# Mutations in a minibinder against the polymeric-immunoglobulin receptor

Target, polymeric-immunoglobulin receptor: KSPIFGPEEVNSVEGNSVSITCYYPPTSVNRHTRKYWCRQGARGGCITLISSEGYVSSKYAGRANLTNFPENGTFVVNIAQLSQDDSGRYKCGLGINSRGLSFDVSLEVLEHHHHHH

Starting binder: MKKIDLKGFTKEELIVILALLSEQESKGYENVGMGKILSYIEKRAGNPEMTLKEAKKIYKSLPKEKKKIIDEILKENRKLYEKYKKEDLKKQ

All structures and outcomes described here were computed rather than measured.

## Asp88→Tyr

Asp88→Tyr rendered the binder far less sticky toward the target in the prediction. In the parent, here the starting binder, Asp88 of helix 4 lay against target Thr27 and Ser28, hydrogen-bonding to the Ser28 side chain and the backbone of Ser28 and Val29. Tyrosine, which lacks that compact carboxylate, yielded no reliable pose.

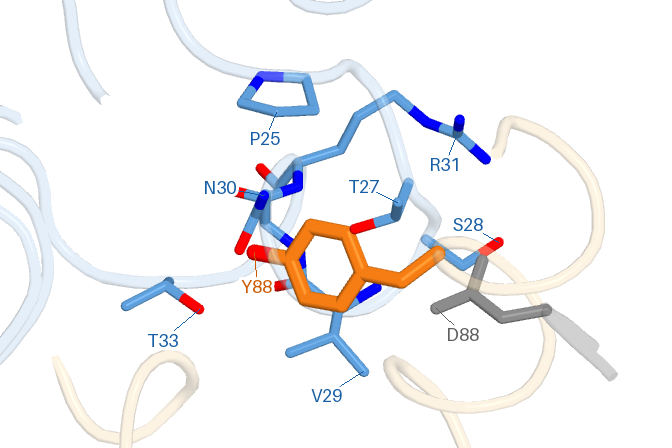
Asp88→Tyr laid onto the parent's pose near target Thr27, Ser28 and Val29, with the old side chain gray, the new one orange and target residues blue. The close-ups each come from a single predicted structure, whose polar contacts are dashed; a bond that most other predictions lack is treated as absent in the text.

## Asp88→Glu

For Asp88→Glu, the predicted outcome was a loss of affinity. Glutamate kept the packing and the bond to the backbone of target Ser28, but lost the other hydrogen bonds. Its extra methylene probably misplaced the carboxylate.

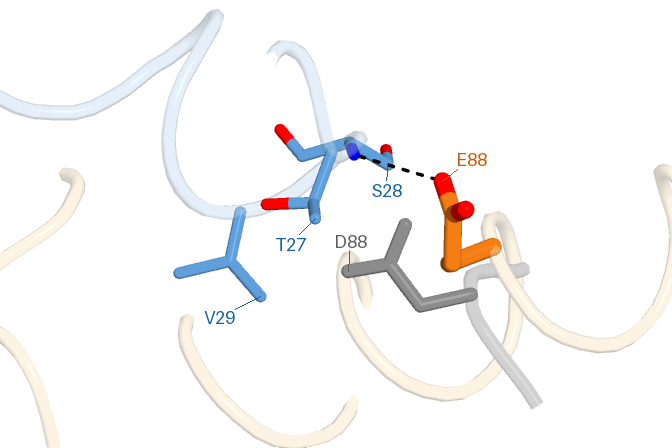
Asp88→Glu beside target Thr27, Ser28 and Val29.

## Asp88→Ser

According to the structural model, Asp88→Ser greatly decreased binding. The complex could not be placed with confidence, suggesting that a small hydroxyl could not replace the carboxylate's hydrogen bonds.

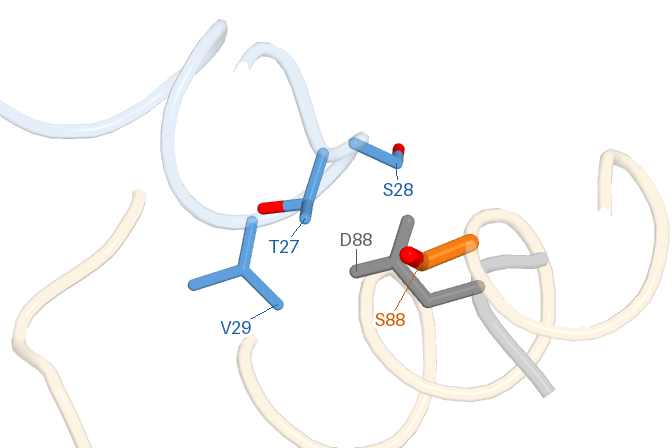
Asp88→Ser beside target Thr27, Ser28 and Val29.

## Asp88→His

Asp88→His was predicted to make the binder much less sticky, again without a dependable pose. The series implied that this site favored both the charge and the short reach of aspartate.

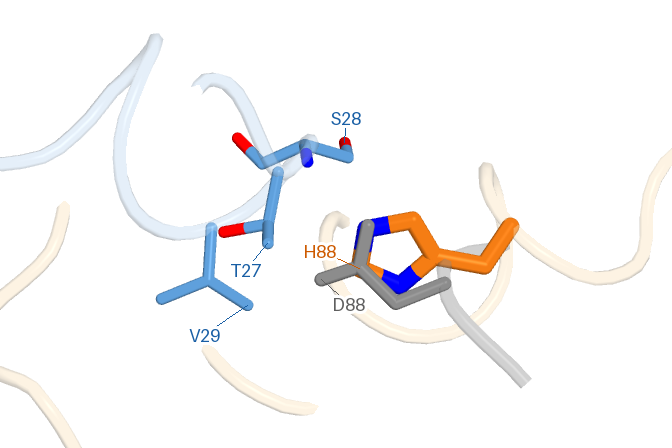
Asp88→His beside target Thr27, Ser28 and Val29.

## Asn31→Pro / Glu49→Gln

For Asn31→Pro / Glu49→Gln, the computed outcome was a gain of affinity, and this design became the parent. Loop residue Asn31 had only grazed the target, whereas proline packed against target Gly95 and Ile96, perhaps also stiffening the binder loop. In another loop, Glu49 had brushed target Arg99, and glutamine made no lasting contact. The new packing pointed to proline, although neither mutation was tested alone.

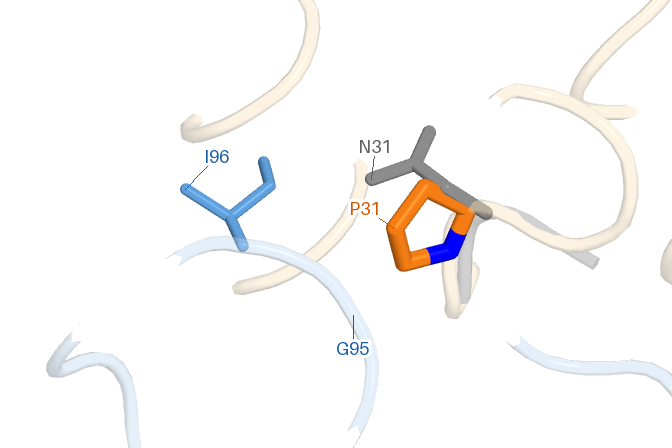
Asn31→Pro beside target Gly95 and Ile96.

## Ser22→Val / Leu38→Lys

In the model, Ser22→Val / Leu38→Lys decreased binding. Valine in helix 1 traded a hydrogen bond to target Arg99 for packing on target Ile96 and Asn97. Lysine in helix 2 retained leucine's contacts with target Arg34 and Ile96 and bonded to the Ile96 backbone, but brought a positive charge near Arg34. Either repulsion or the lost serine bond could have been responsible.

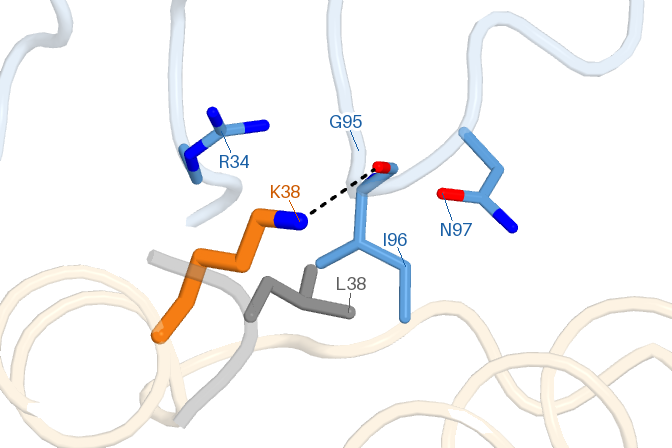
Leu38→Lys beside target Arg34 and Ile96.

## Glu25→Ala / Tyr81→Trp

Glu25→Ala / Tyr81→Trp left the modelled binder less sticky. Alanine in helix 1 gave up glutamate's packing on target Ile96 and Arg99, while tryptophan in helix 4 still rested on target Val29. Shortening residue 25 seemed the likelier cause, though the larger ring may have contributed.

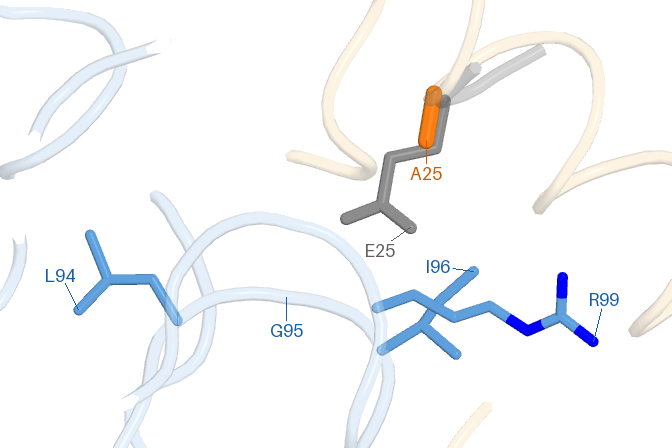
Glu25→Ala near target Ile96 and Arg99.

## Tyr84→Lys

The prediction for Tyr84→Lys was a loss of affinity. Tyrosine in helix 4 had covered target Ser28, Val29 and His32; lysine touched only the latter two. A broad ring apparently suited this surface better than a flexible, charged chain.

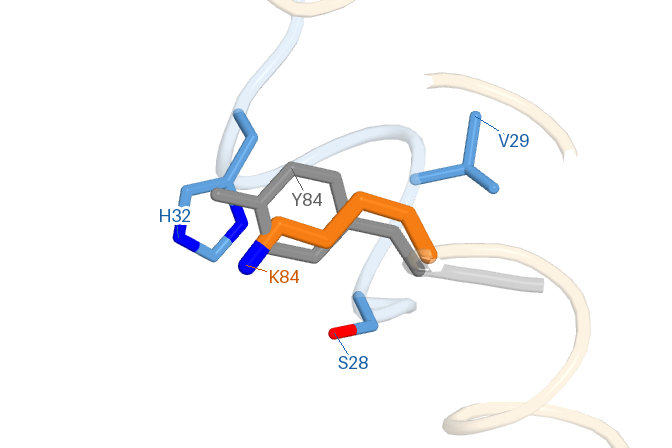
Tyr84→Lys beside target Ser28, Val29 and His32.

## Glu30→Gln

According to the model, Glu30→Gln increased binding, and it was carried into the parent. This loop residue kept its packing on target Val29 and Leu101 and added hydrogen bonds to target Asn30 and Thr33. Removing a charge from beside nonpolar side chains probably helped, as may the new bonds.

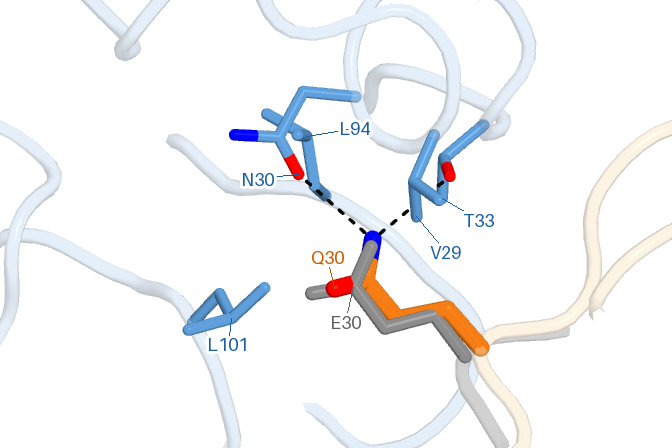
Glu30→Gln among target Val29, Asn30, Thr33 and Leu101.

## Gly33→Leu / Asp88→Glu

Gly33→Leu / Asp88→Glu rendered the binder far less sticky in the prediction. The loop lost the backbone-to-backbone hydrogen bond between Gly33 and target His32, and Glu88 again reproduced only part of aspartate's bonding. Asp88→Glu alone had cost less in an earlier parent, suggesting that leucine added to the damage.

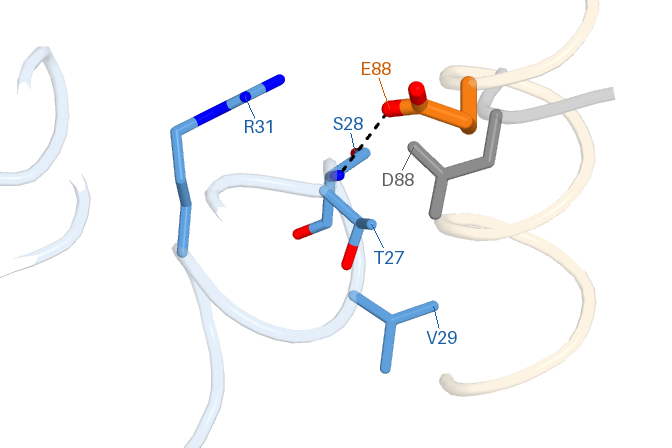
Asp88→Glu beside target Thr27, Ser28 and Val29.

## Lys43→Met

For Lys43→Met, the predicted affinity was essentially unchanged, and the parent was kept. Lysine in helix 2 had leaned on target Tyr55, whereas methionine made no persistent contact, so that packing appeared dispensable.

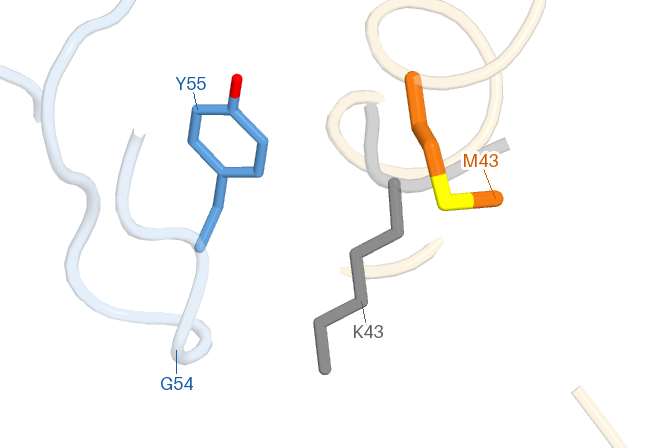
Lys43→Met near target Gly54 and Tyr55.

## Leu18→Lys / Gln30→Leu

In the structural model, Leu18→Lys / Gln30→Leu increased binding, and this design became the parent. Leu30 gave up glutamine's hydrogen bonds but still packed on target Val29 and Leu101, plausible partners for a nonpolar side chain. Lys18 in helix 1 kept contact with target Ile96 despite approaching the like charge of target Arg34. Binder Ser22, Glu25 and Lys36 also gained packing. The benefit could not be assigned to either mutation.

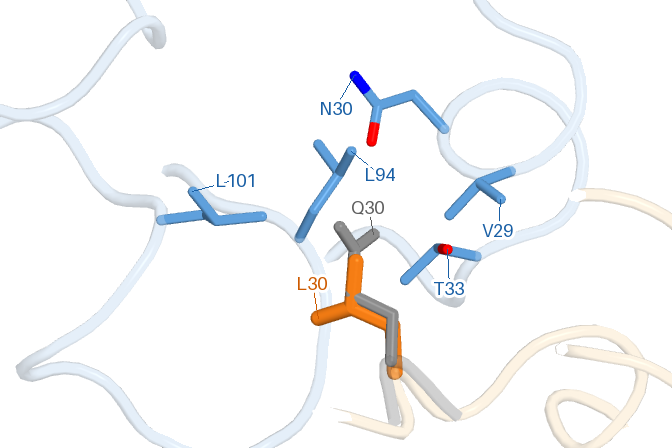
Gln30→Leu among target Val29, Thr33 and Leu101.

## Lys18→Gly / Lys36→Met

Lys18→Gly / Lys36→Met was predicted to make the binder less sticky. Glycine scarcely reached target Ile96 and may have loosened helix 1. Methionine in helix 2 still packed on target Glu53, but without a complementary charge. Binder Ser39 also lost its hydrogen bond to target Ser51, leaving several possible causes.

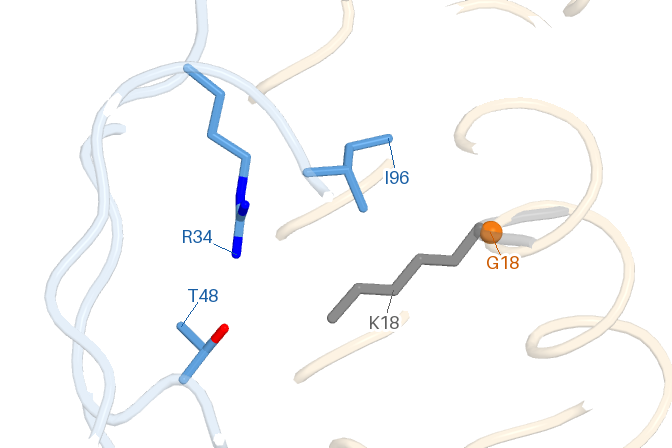
Lys18→Gly near target Arg34 and Ile96.

## Glu25→Lys / Glu87→Pro

For Glu25→Lys / Glu87→Pro, the computed outcome was a large loss of affinity, with no trustworthy pose. Glu25 had packed along target Gly95 to Asn97 and hydrogen-bonded to the backbone there, while Glu87 had bonded to target Ser28. Charge reversal at the former or a proline within helix 4 could each have disrupted the interface.

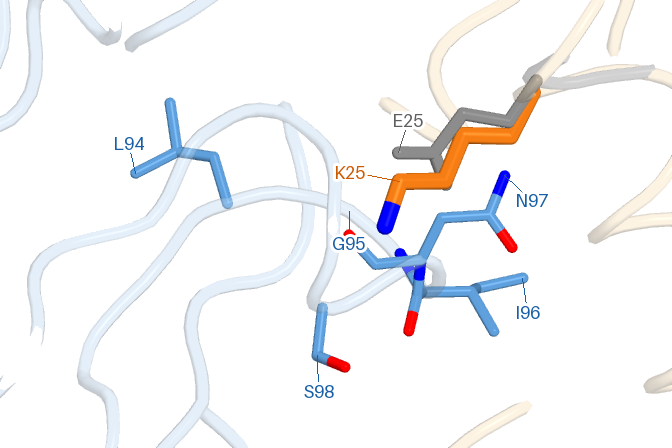
Glu25→Lys laid onto the parent's pose near target Gly95, Ile96 and Asn97.

## Lys36→Arg / Lys43→Thr

According to the model, Lys36→Arg / Lys43→Thr left binding about the same, and neither was retained. Packing on target Glu53 and Tyr55, respectively, faded to glancing contact, while binder Lys91 gained a hydrogen bond to target Ser28. Both helix 2 positions seemed fairly tolerant.

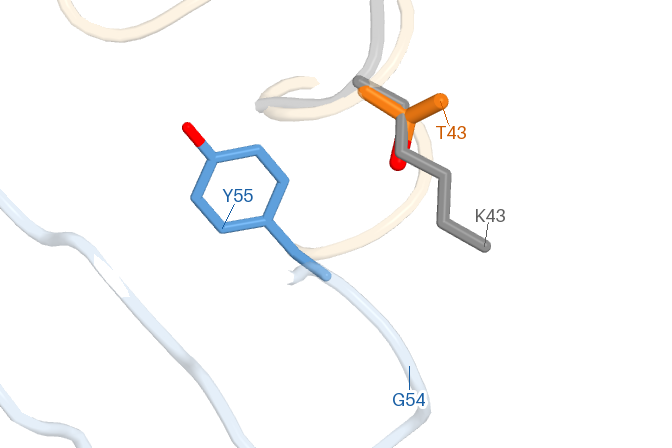
Lys43→Thr near target Gly54 and Tyr55.

## Leu30→Phe

Leu30→Phe left the modelled binder less sticky. The ring retained target Leu101 but packed on target Thr33 in place of Val29. It was probably too large or too flat for the space that leucine filled.

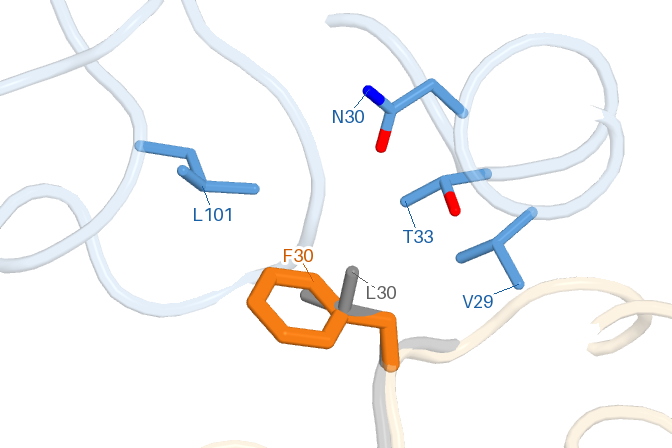
Leu30→Phe among target Val29, Thr33 and Leu101.

## Leu38→Arg

The prediction for Leu38→Arg was a large loss of affinity. Arginine formed a salt bridge with target Glu53 but no longer packed on target Arg34, and binder Lys18 and Ser22 lost contact with target Ile96. Together with the lysine design, this suggested that a long cation fitted poorly here, even when it gained a polar partner.

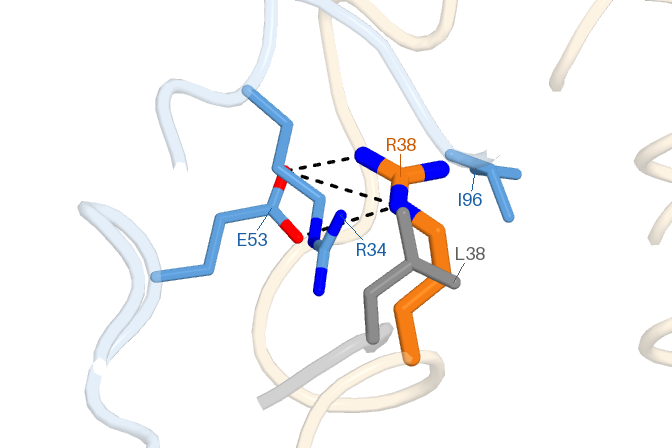
Leu38→Arg among target Arg34, Glu53 and Ile96.

## Lys18→Val / Lys43→Ile

In the model, Lys18→Val / Lys43→Ile decreased binding. Valine made only marginal contact with target Ile96, as did isoleucine with target Gly54 and Tyr55. Because position 43 had tolerated other mutations, the shorter reach at 18 was the likelier cause.

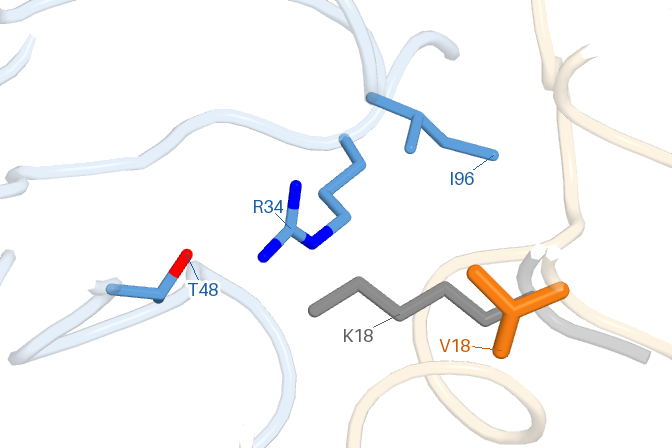
Lys18→Val near target Arg34 and Ile96.

## Lys18→Ser / Leu30→Glu

Lys18→Ser / Leu30→Glu was predicted to render the binder much less sticky. Serine largely withdrew from target Ile96. Glutamate hydrogen-bonded to target Thr33 but returned a charge to the space beside target Val29 and Leu101, where glutamine had already outperformed it. Both mutations probably contributed.

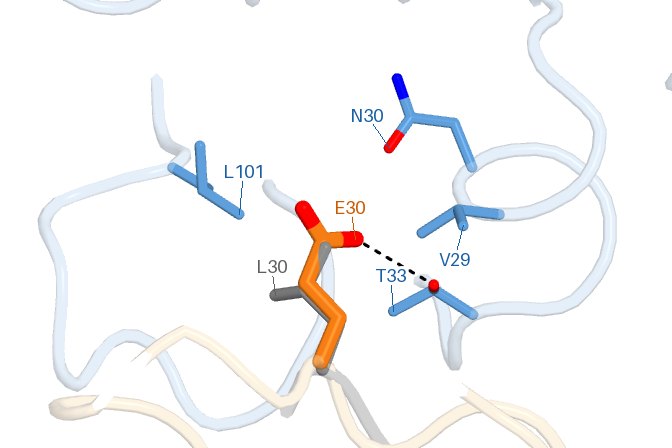
Lys18→Ser's companion mutation, Leu30→Glu, among target Val29, Thr33 and Leu101.

## Final design and target preferences

The best design carried Leu18→Lys / Glu30→Leu / Asn31→Pro / Glu49→Gln. It had a confidently modelled interface and was predicted to bind far better than the starting binder.

Final binder: MKKIDLKGFTKEELIVIKALLSEQESKGYLPVGMGKILSYIEKRAGNPQMTLKEAKKIYKSLPKEKKKIIDEILKENRKLYEKYKKEDLKKQ

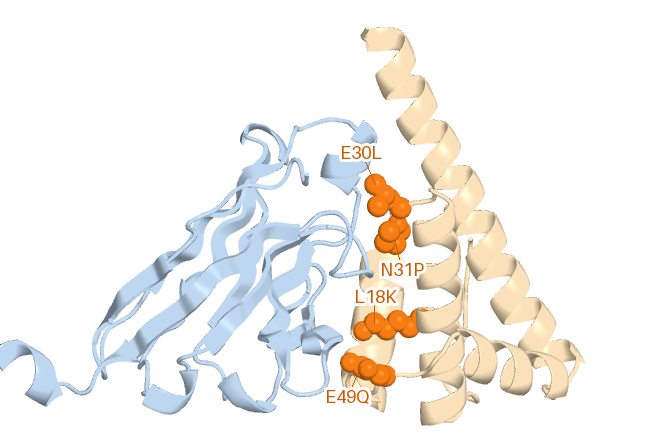
The final complex, with the target pale blue, the binder pale orange and side chains that differ from the start as orange spheres.

Against target Thr27 to His32, the predictions favored a short carboxylate at binder position 88 and an aromatic ring at 84. In the binder loop, they favored an uncharged, medium-sized side chain at 30, between target Val29 and Leu101. Pro31 and Gly33 also appeared suitable, although neither was tested alone.

Around target Ile96, the predictions favored leucine at binder position 38 and, from paired mutations only, glutamate at 25 and a side chain at 18 long enough to make contact. Binder Glu42 formed a salt bridge with target Arg34 but was never varied, while positions 36 and 43 allowed some latitude.

The changes to avoid, on these predictions, were replacing Asp88 or Tyr84, placing a positive charge at 38, putting an acid or a bulky ring at 30, and shortening 18 or 25. New polar contacts did not guarantee better predicted binding when they came with lost packing or an ill-placed charge.